# Minibinder variants against an iron-binding zinc finger CDGSH type domain-containing protein

Target sequence: MSDEPLVEIKVRDDGPYKVTGPVRLIDADGAPYTLPEGSAIALCRCGQSATKPFCDASHRTAGFTSCERAERVE

Starting binder: SNHSYEYRIFKRIAKIVAKRNGLSENKKPSRKALKELARLAAKAFGFPEFSDKELDIGANEVLRLYKKYGKLSKKRIFRNIMQFLIVNYD

Backbone model:
């Protein structure tokens, strides 16, 4: 059984997907992106980034709003 | 592309930092220049003011990227600085 670390993807309110953990990000042809250095990466959710697929903070200037929550178990 | 609002503002900030600190794409960027760039970018894009230690972290991320690739375009510096701000302070 694998004990590999879980990649976490957080859906931020009014903002990007924040991805923490080891990932390979590939384009539609399977070619890998060079990732930013840092503890995590942020991927565009608003559709407005000039550096897609990476967030460039344009969600803030575009006034993007989206507050998503997973279905709660009762 | 290079014509985005955010990237145009960033390029203007980079010119200011280059005049003050000698920032150049063809040379290893100084820690001081990267910290100033991150500080000014944070102000321009509405992020909170950062401590000196926080700015050191952001600068070190760019320096590690430079070590990996040997030189950095303005767009790669932009992407990494904006990712640092967003990941840690958005």
């Amino acid at each position: 059984m694998s004990d590999e670390p879980l990649v976490e993807i957080k859906v931020r309110d009014d903002g990007p997907y924040k991805v923490t953990g080891p990932v390979r990000l590939i384009d539609a042809d399977g070619a890998p992106y060079t990732l930013p250095e840092g503890s995590a990466i942020a991927l565009c959710r608003c559709g407005q980034s000039a550096t897609k697929p990476f967030c460039d903070a344009s969600h803030r200037t575009a006034g993007f709003t989206s507050c998503e929550r997973a279905e709660r178990v009762e | 592309s290079n014509h985005s609002y955010e990237y145009r503002i960033f390029k203007r900030i980079a010119k200011i930092v280059a005049k003050r600190n000698g920032l150049s794409e063809n040379k290893k960027p100084s820690r001081k220049a990267l910290k100033e760039l991150a500080r000014l970018a944070a102000k321009a894009f509405g992020f909170p003011e950062f401590s000196d230690k926080e700015l050191d972290i952001g600068a070190n991320e760019v320096l590690r990227l430079y070590k990996k690739y040997g030189k950095l375009s303005k767009k790669r510096i932009f992407r990494n600085i904006m990712q640092f701000l967003i990941v840690n302070y958005d």

All structures and binding effects here are model predictions, and experiments might show something different.

## Helices 1 and 3 and the C-terminal end

What do p.Glu6Asp in binder helix 1 and p.Lys68Ala in helix 3 do together?

Result: Predicted binding is weaker, so the starting design remains the incumbent. The shorter Asp6 loses the hydrogen bond to target Thr61, and Ala68 gives up the salt bridge to target Glu37. Either loss could be responsible.

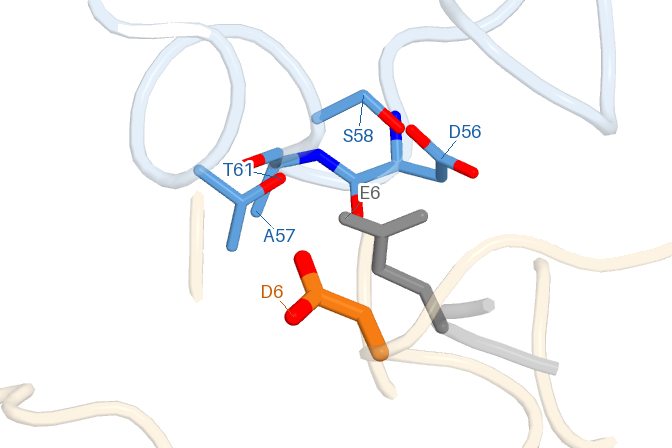
The p.Glu6Asp substitution, with the old side chain gray, the new one orange, and target Asp56, Ser58 and Thr61 blue. Here and below, any dashes link polar atoms that lie close in one sampled model; the text counts only contacts that most of the models share.

How does the binder's C-terminal end respond to p.Val87Tyr with p.Asp90Lys?

Result: The pair weakens predicted binding. Tyr87 still rests on target Ala40 and Ile41 and reaches Lys18 and Thr20. Lys90, however, loses aspartate's hydrogen bond to target His59 and salt bridge to Arg60, which may outweigh those gains.

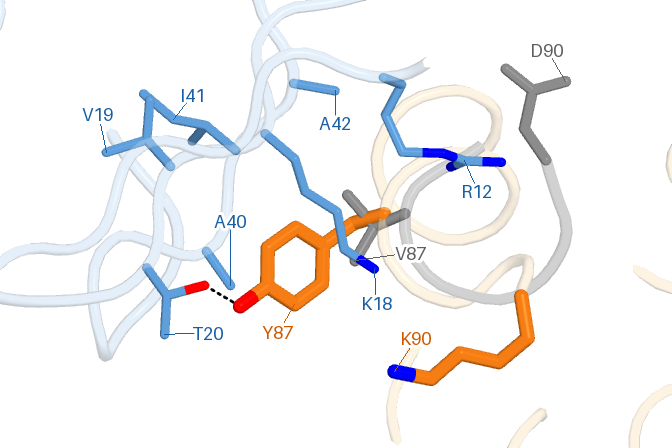
The p.Val87Tyr and p.Asp90Lys substitutions with target Arg12, Lys18, Thr20, Ala40 and Ile41.

## Around target Pro36 and Thr61

What follows from p.Glu61Tyr in helix 3 with p.Arg79Met in helix 4?

Result: Predicted binding is about the same, and the incumbent stays. Tyr61 lies against target Glu37 and Gly38, as glutamate did. Met79 loses the hydrogen bond to the target's Thr34 backbone but keeps Pro36 and Phe54 and adds Thr51, so nonpolar contact may compensate.

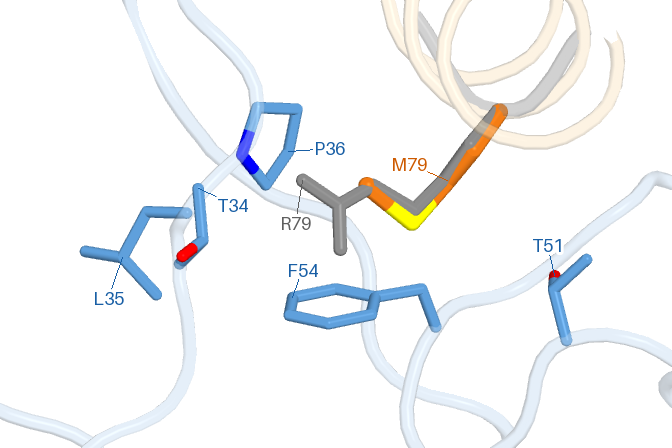
The p.Arg79Met substitution with target Thr34, Pro36, Thr51 and Phe54.

Does lengthening a helix 4 amide through p.Asn80Gln matter?

Result: Predicted binding hardly changes, and the variant is set aside. Either amide touches target Pro36 and hydrogen-bonds to the Glu37 backbone, which probably explains the tie.

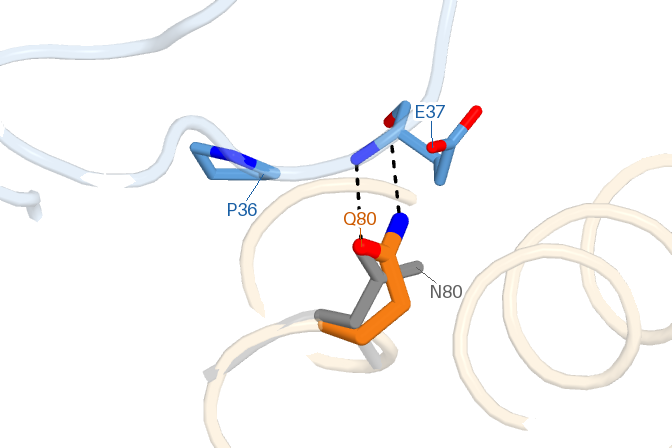
The p.Asn80Gln substitution beside target Pro36 and Glu37.

What happens with p.Tyr5Ile and p.Glu6Pro at the start of helix 1?

Result: Predicted binding is stronger, making this variant the incumbent. Ile5 preserves contact with target Thr61. Pro6 forgoes a hydrogen bond but settles against target Asp56, Ser58 and Thr61, while binder Ser4 gains a hydrogen bond to Asp56. Removing a negative charge beside that aspartate plausibly helps, and proline is often tolerated in a helix's first turn, but neither substitution is tested alone.

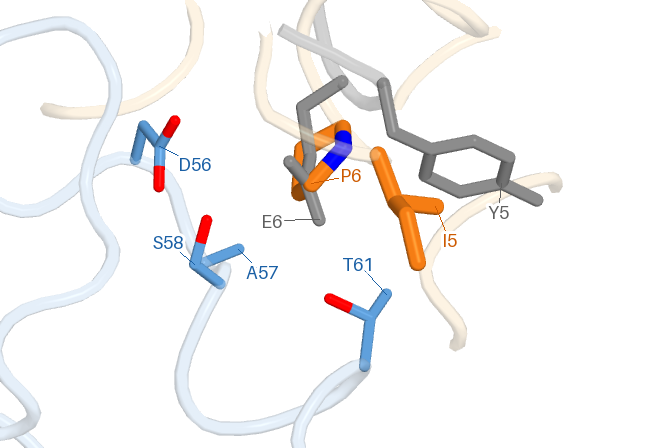
The p.Tyr5Ile and p.Glu6Pro substitutions with target Asp56, Ser58 and Thr61.

## Beside target Glu37

How does a positive charge introduced by p.Asn80Lys fare?

Result: The variant has weaker predicted binding. Lys80 only grazes target Pro36 and Glu37, and the hydrogen bond to the Glu37 backbone disappears. Since glutamine keeps that bond without penalty, an amide seems to suit this position better than a charge.

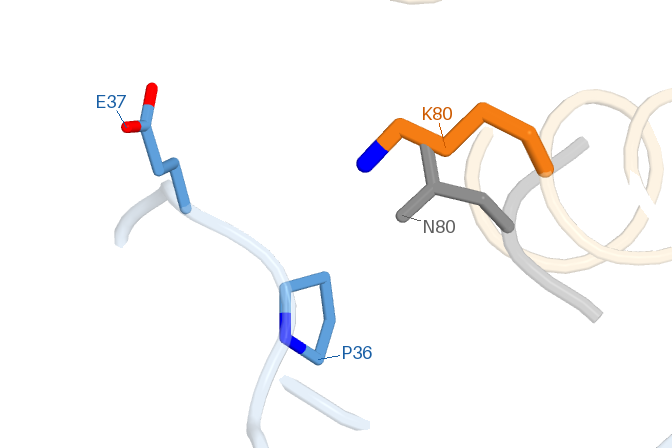
The p.Asn80Lys substitution beside target Pro36 and Glu37.

What is the effect of p.Leu65Ala in helix 3?

Result: Predicted binding becomes stronger, and Ala65 joins the incumbent. Leucine leans on target Glu37, whereas alanine scarcely reaches it, and binder Arg76 gains a hydrogen bond to target Thr34. Removing hydrophobic bulk beside a charged residue may let this target loop sit more comfortably.

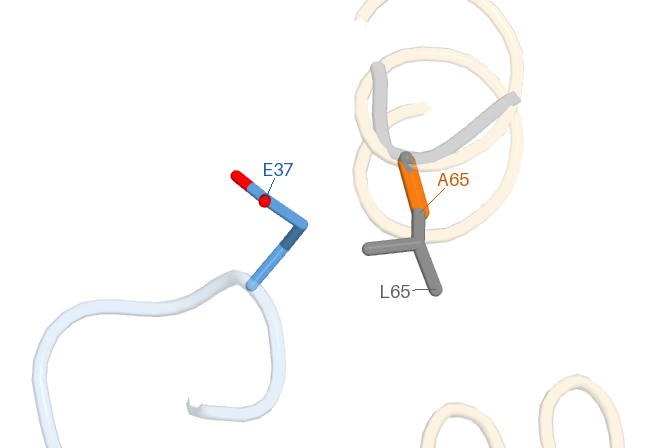
The p.Leu65Ala substitution beside target Glu37.

## Facing target Arg60

What does p.Phe47Glu do in the loop after helix 2?

Result: Predicted binding is much weaker. Phe47 lies against target Arg60, while glutamate hardly meets it and forms no salt bridge despite its opposite charge. The ring's broad surface seems to be what counts.

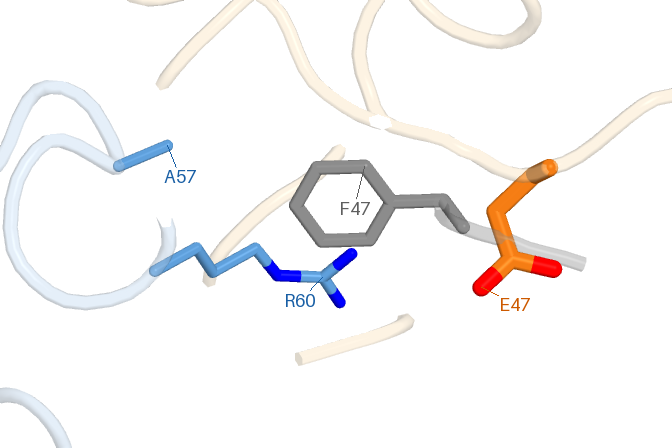
The p.Phe47Glu substitution with target Ala57 and Arg60.

What about p.Phe47Gly combined with p.Met82His in helix 4?

Result: This variant also has far weaker predicted binding. Gly47 makes no lasting target contact, while His82 touches target Asp56 as methionine did. The previous variant points to the missing ring, though histidine may contribute. In both variants, binder Ser4 and Ile5 also lose contacts.

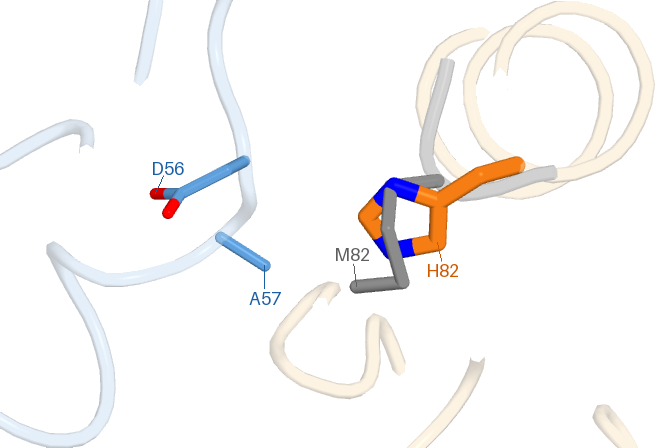
The p.Met82His substitution with target Asp56 and Ala57.

How does helix 2 take a larger ring, p.Phe45Trp?

Result: Binding is predicted to be weaker. Trp45 retains the backbone hydrogen bond to target Arg60, but neighbouring binder Gly46 loses its own. The added bulk may displace the loop.

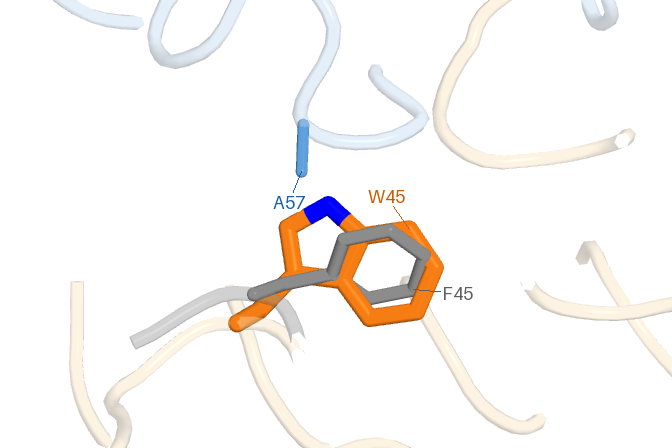
The p.Phe45Trp substitution near target Ala57.

## Along helix 4

What comes of p.Arg79His?

Result: Predicted binding is far weaker. Arg79 hydrogen-bonds to the target's Thr34 backbone and spans Pro36, Thr51 and Phe54, of which histidine keeps only Phe54. Binder Lys75 and Arg76 lose contacts too. The earlier Met79 variant holds level without that hydrogen bond, suggesting that long, flexible packing matters more.

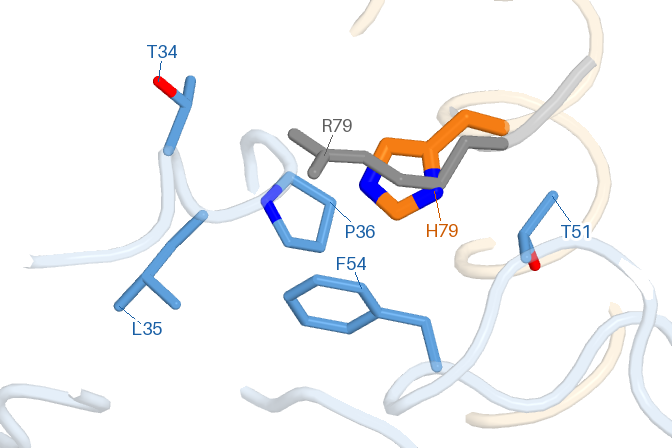
The p.Arg79His substitution with target Thr34, Pro36, Thr51 and Phe54.

What does the charge reversal p.Lys75Glu bring?

Result: It gives weaker predicted binding. Lys75 rests on target Ala50 and Thr51 and hydrogen-bonds to the Ala50 backbone. Glutamate holds no stable contact, perhaps because it cannot donate a hydrogen bond to a carbonyl.

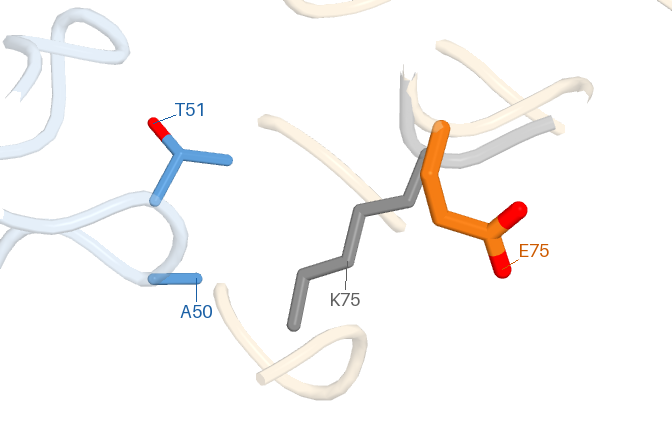
The p.Lys75Glu substitution with target Ala50 and Thr51.

How do p.Arg64Ser in helix 3 and p.Gln83Lys in helix 4 perform?

Result: Together they make predicted binding much weaker. Ser64 still touches target Glu37, but without the salt bridge. Lys83 trades glutamine's hydrogen bonds to the target backbone at Ala42 and Cys55 for others at Glu37 and Ala40, and leaves Phe54. An amide both donates and accepts hydrogen bonds, which may suit this site, though the substitutions' effects cannot be separated.

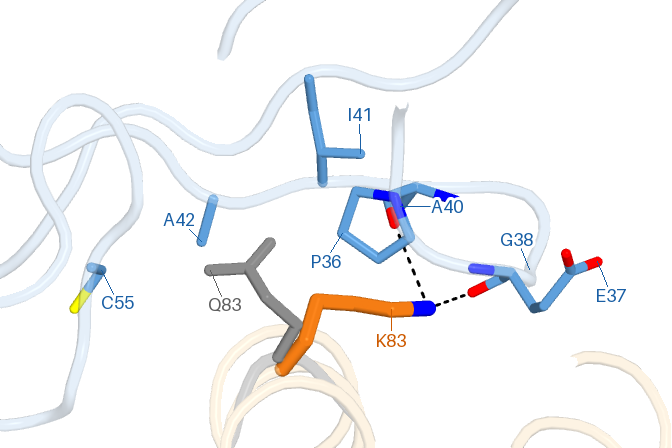
The p.Gln83Lys substitution with target Glu37, Ala40, Ala42 and Cys55.

Does removing one carbon through p.Ile86Val make a difference?

Result: Predicted binding is stronger, and the variant becomes the incumbent. Val86 keeps the backbone hydrogen bond to target Arg12 and contact with Cys55 and Ala57, while exchanging Asp56 for Pro16 and His59. Binder Phe47 gains packing against target Ala57, as does binder Asp90 against target His59. The smaller side chain may allow closer seating.

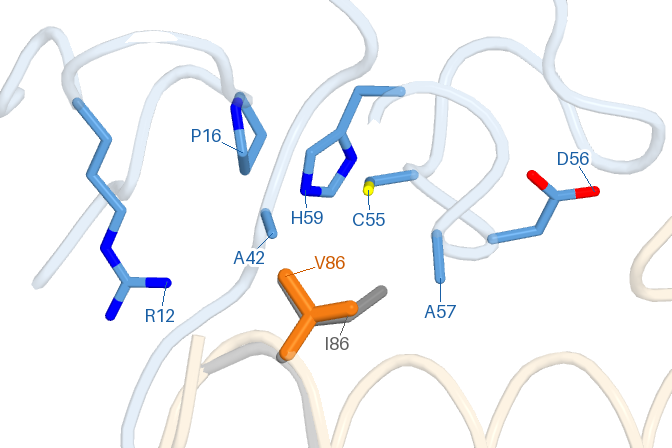
The p.Ile86Val substitution with target Arg12, Pro16, Cys55, Ala57 and His59.

## Near target Glu37, Ala50 and Thr51

What happens when p.Glu61Asn in helix 3 accompanies p.Phe78His in helix 4?

Result: Much weaker binding is predicted. Asn61 keeps target Glu37 but loses Gly38, and His78 only brushes target Thr51 and Asp56, which phenylalanine covers. The smaller, more polar ring is a plausible cause, although it is not tested alone.

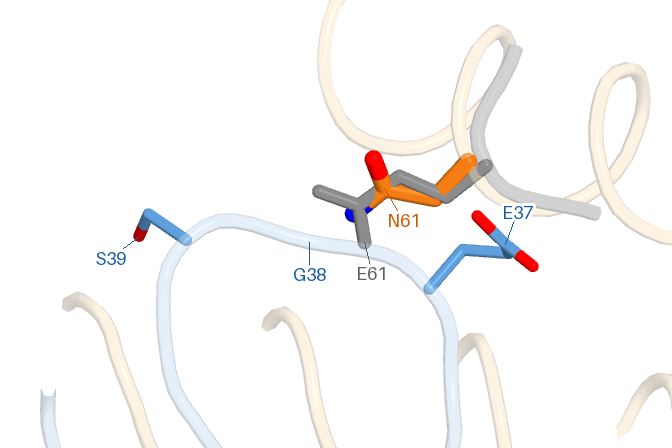
The p.Glu61Asn substitution with target Glu37, Gly38 and Ser39.

Does p.Ser1Thr at the binder's N-terminus change anything?

Result: Predicted binding is essentially unchanged, so the incumbent keeps serine. Ser1 only skims target Ser49, Ala50 and Lys52, and threonine makes no persistent contact, so little appears to be at stake.

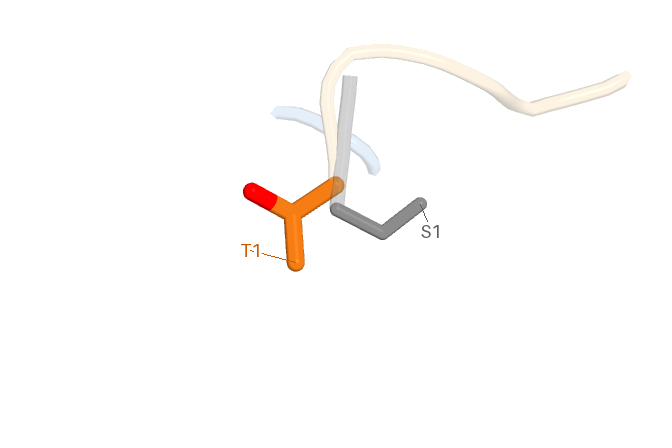
The p.Ser1Thr substitution, with no target residue near enough to draw.

What is the outcome of p.Ala65Asn in helix 3 with p.Lys75Tyr in helix 4?

Result: Predicted binding turns out far weaker. Tyr75 touches target Thr51 but loses lysine's hold on Ala50. Asn65 makes little contact, while binder Glu61 and Lys68 lose their interactions with target Glu37. Disturbance of either helix could account for the drop.

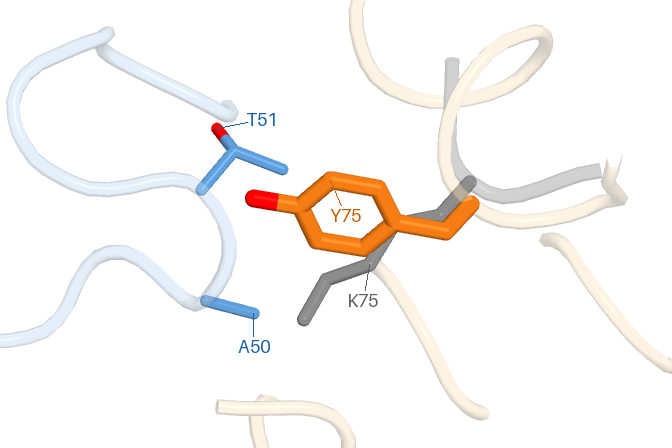
The p.Lys75Tyr substitution with target Ala50 and Thr51.

## The whole interface

The best design carries p.Tyr5Ile, p.Glu6Pro, p.Leu65Ala and p.Ile86Val. Its interface is confidently modelled, and its predicted binding is much stronger than the starting design's.

Final binder: SNHSIPYRIFKRIAKIVAKRNGLSENKKPSRKALKELARLAAKAFGFPEFSDKELDIGANEVLRAYKKYGKLSKKRIFRNIMQFLVVNYD

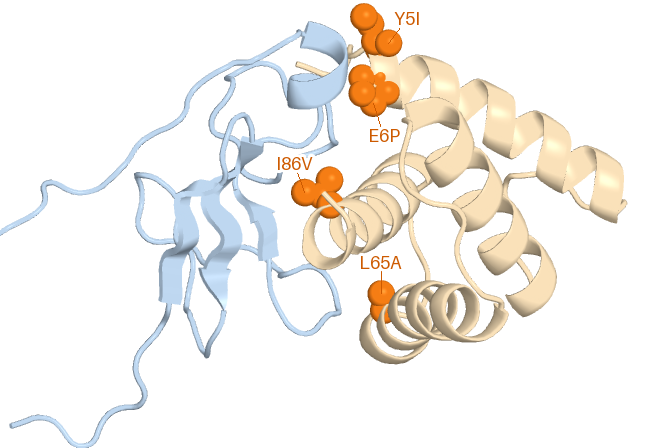
The final complex, with the target pale blue, the binder pale orange and substituted side chains as orange spheres.

The predictions favor an interface carried by binder helix 4. They prefer lysine at 75 and an amide at 80 for hydrogen bonds to the target backbone, a long side chain at 79 across target Pro36, Thr51 and Phe54, and compact valine at 86. Outside that helix, they favor binder Phe47 against target Arg60 and small alanine at binder position 65.

Paired substitutions give less certain support to binder Ile5 with Pro6, to Phe78 and Gln83, and to the salt bridges from binder Arg64 and Lys68 to target Glu37 and from binder Asp90 to target Arg60.

On the binder, the predictions argue against removing the ring at 47, and against tryptophan at 45, glutamate at 75, histidine at 79, lysine at 80 and probably an acid at 6. A complementary charge nearby appears to be a poor replacement for close packing or a well-placed hydrogen bond.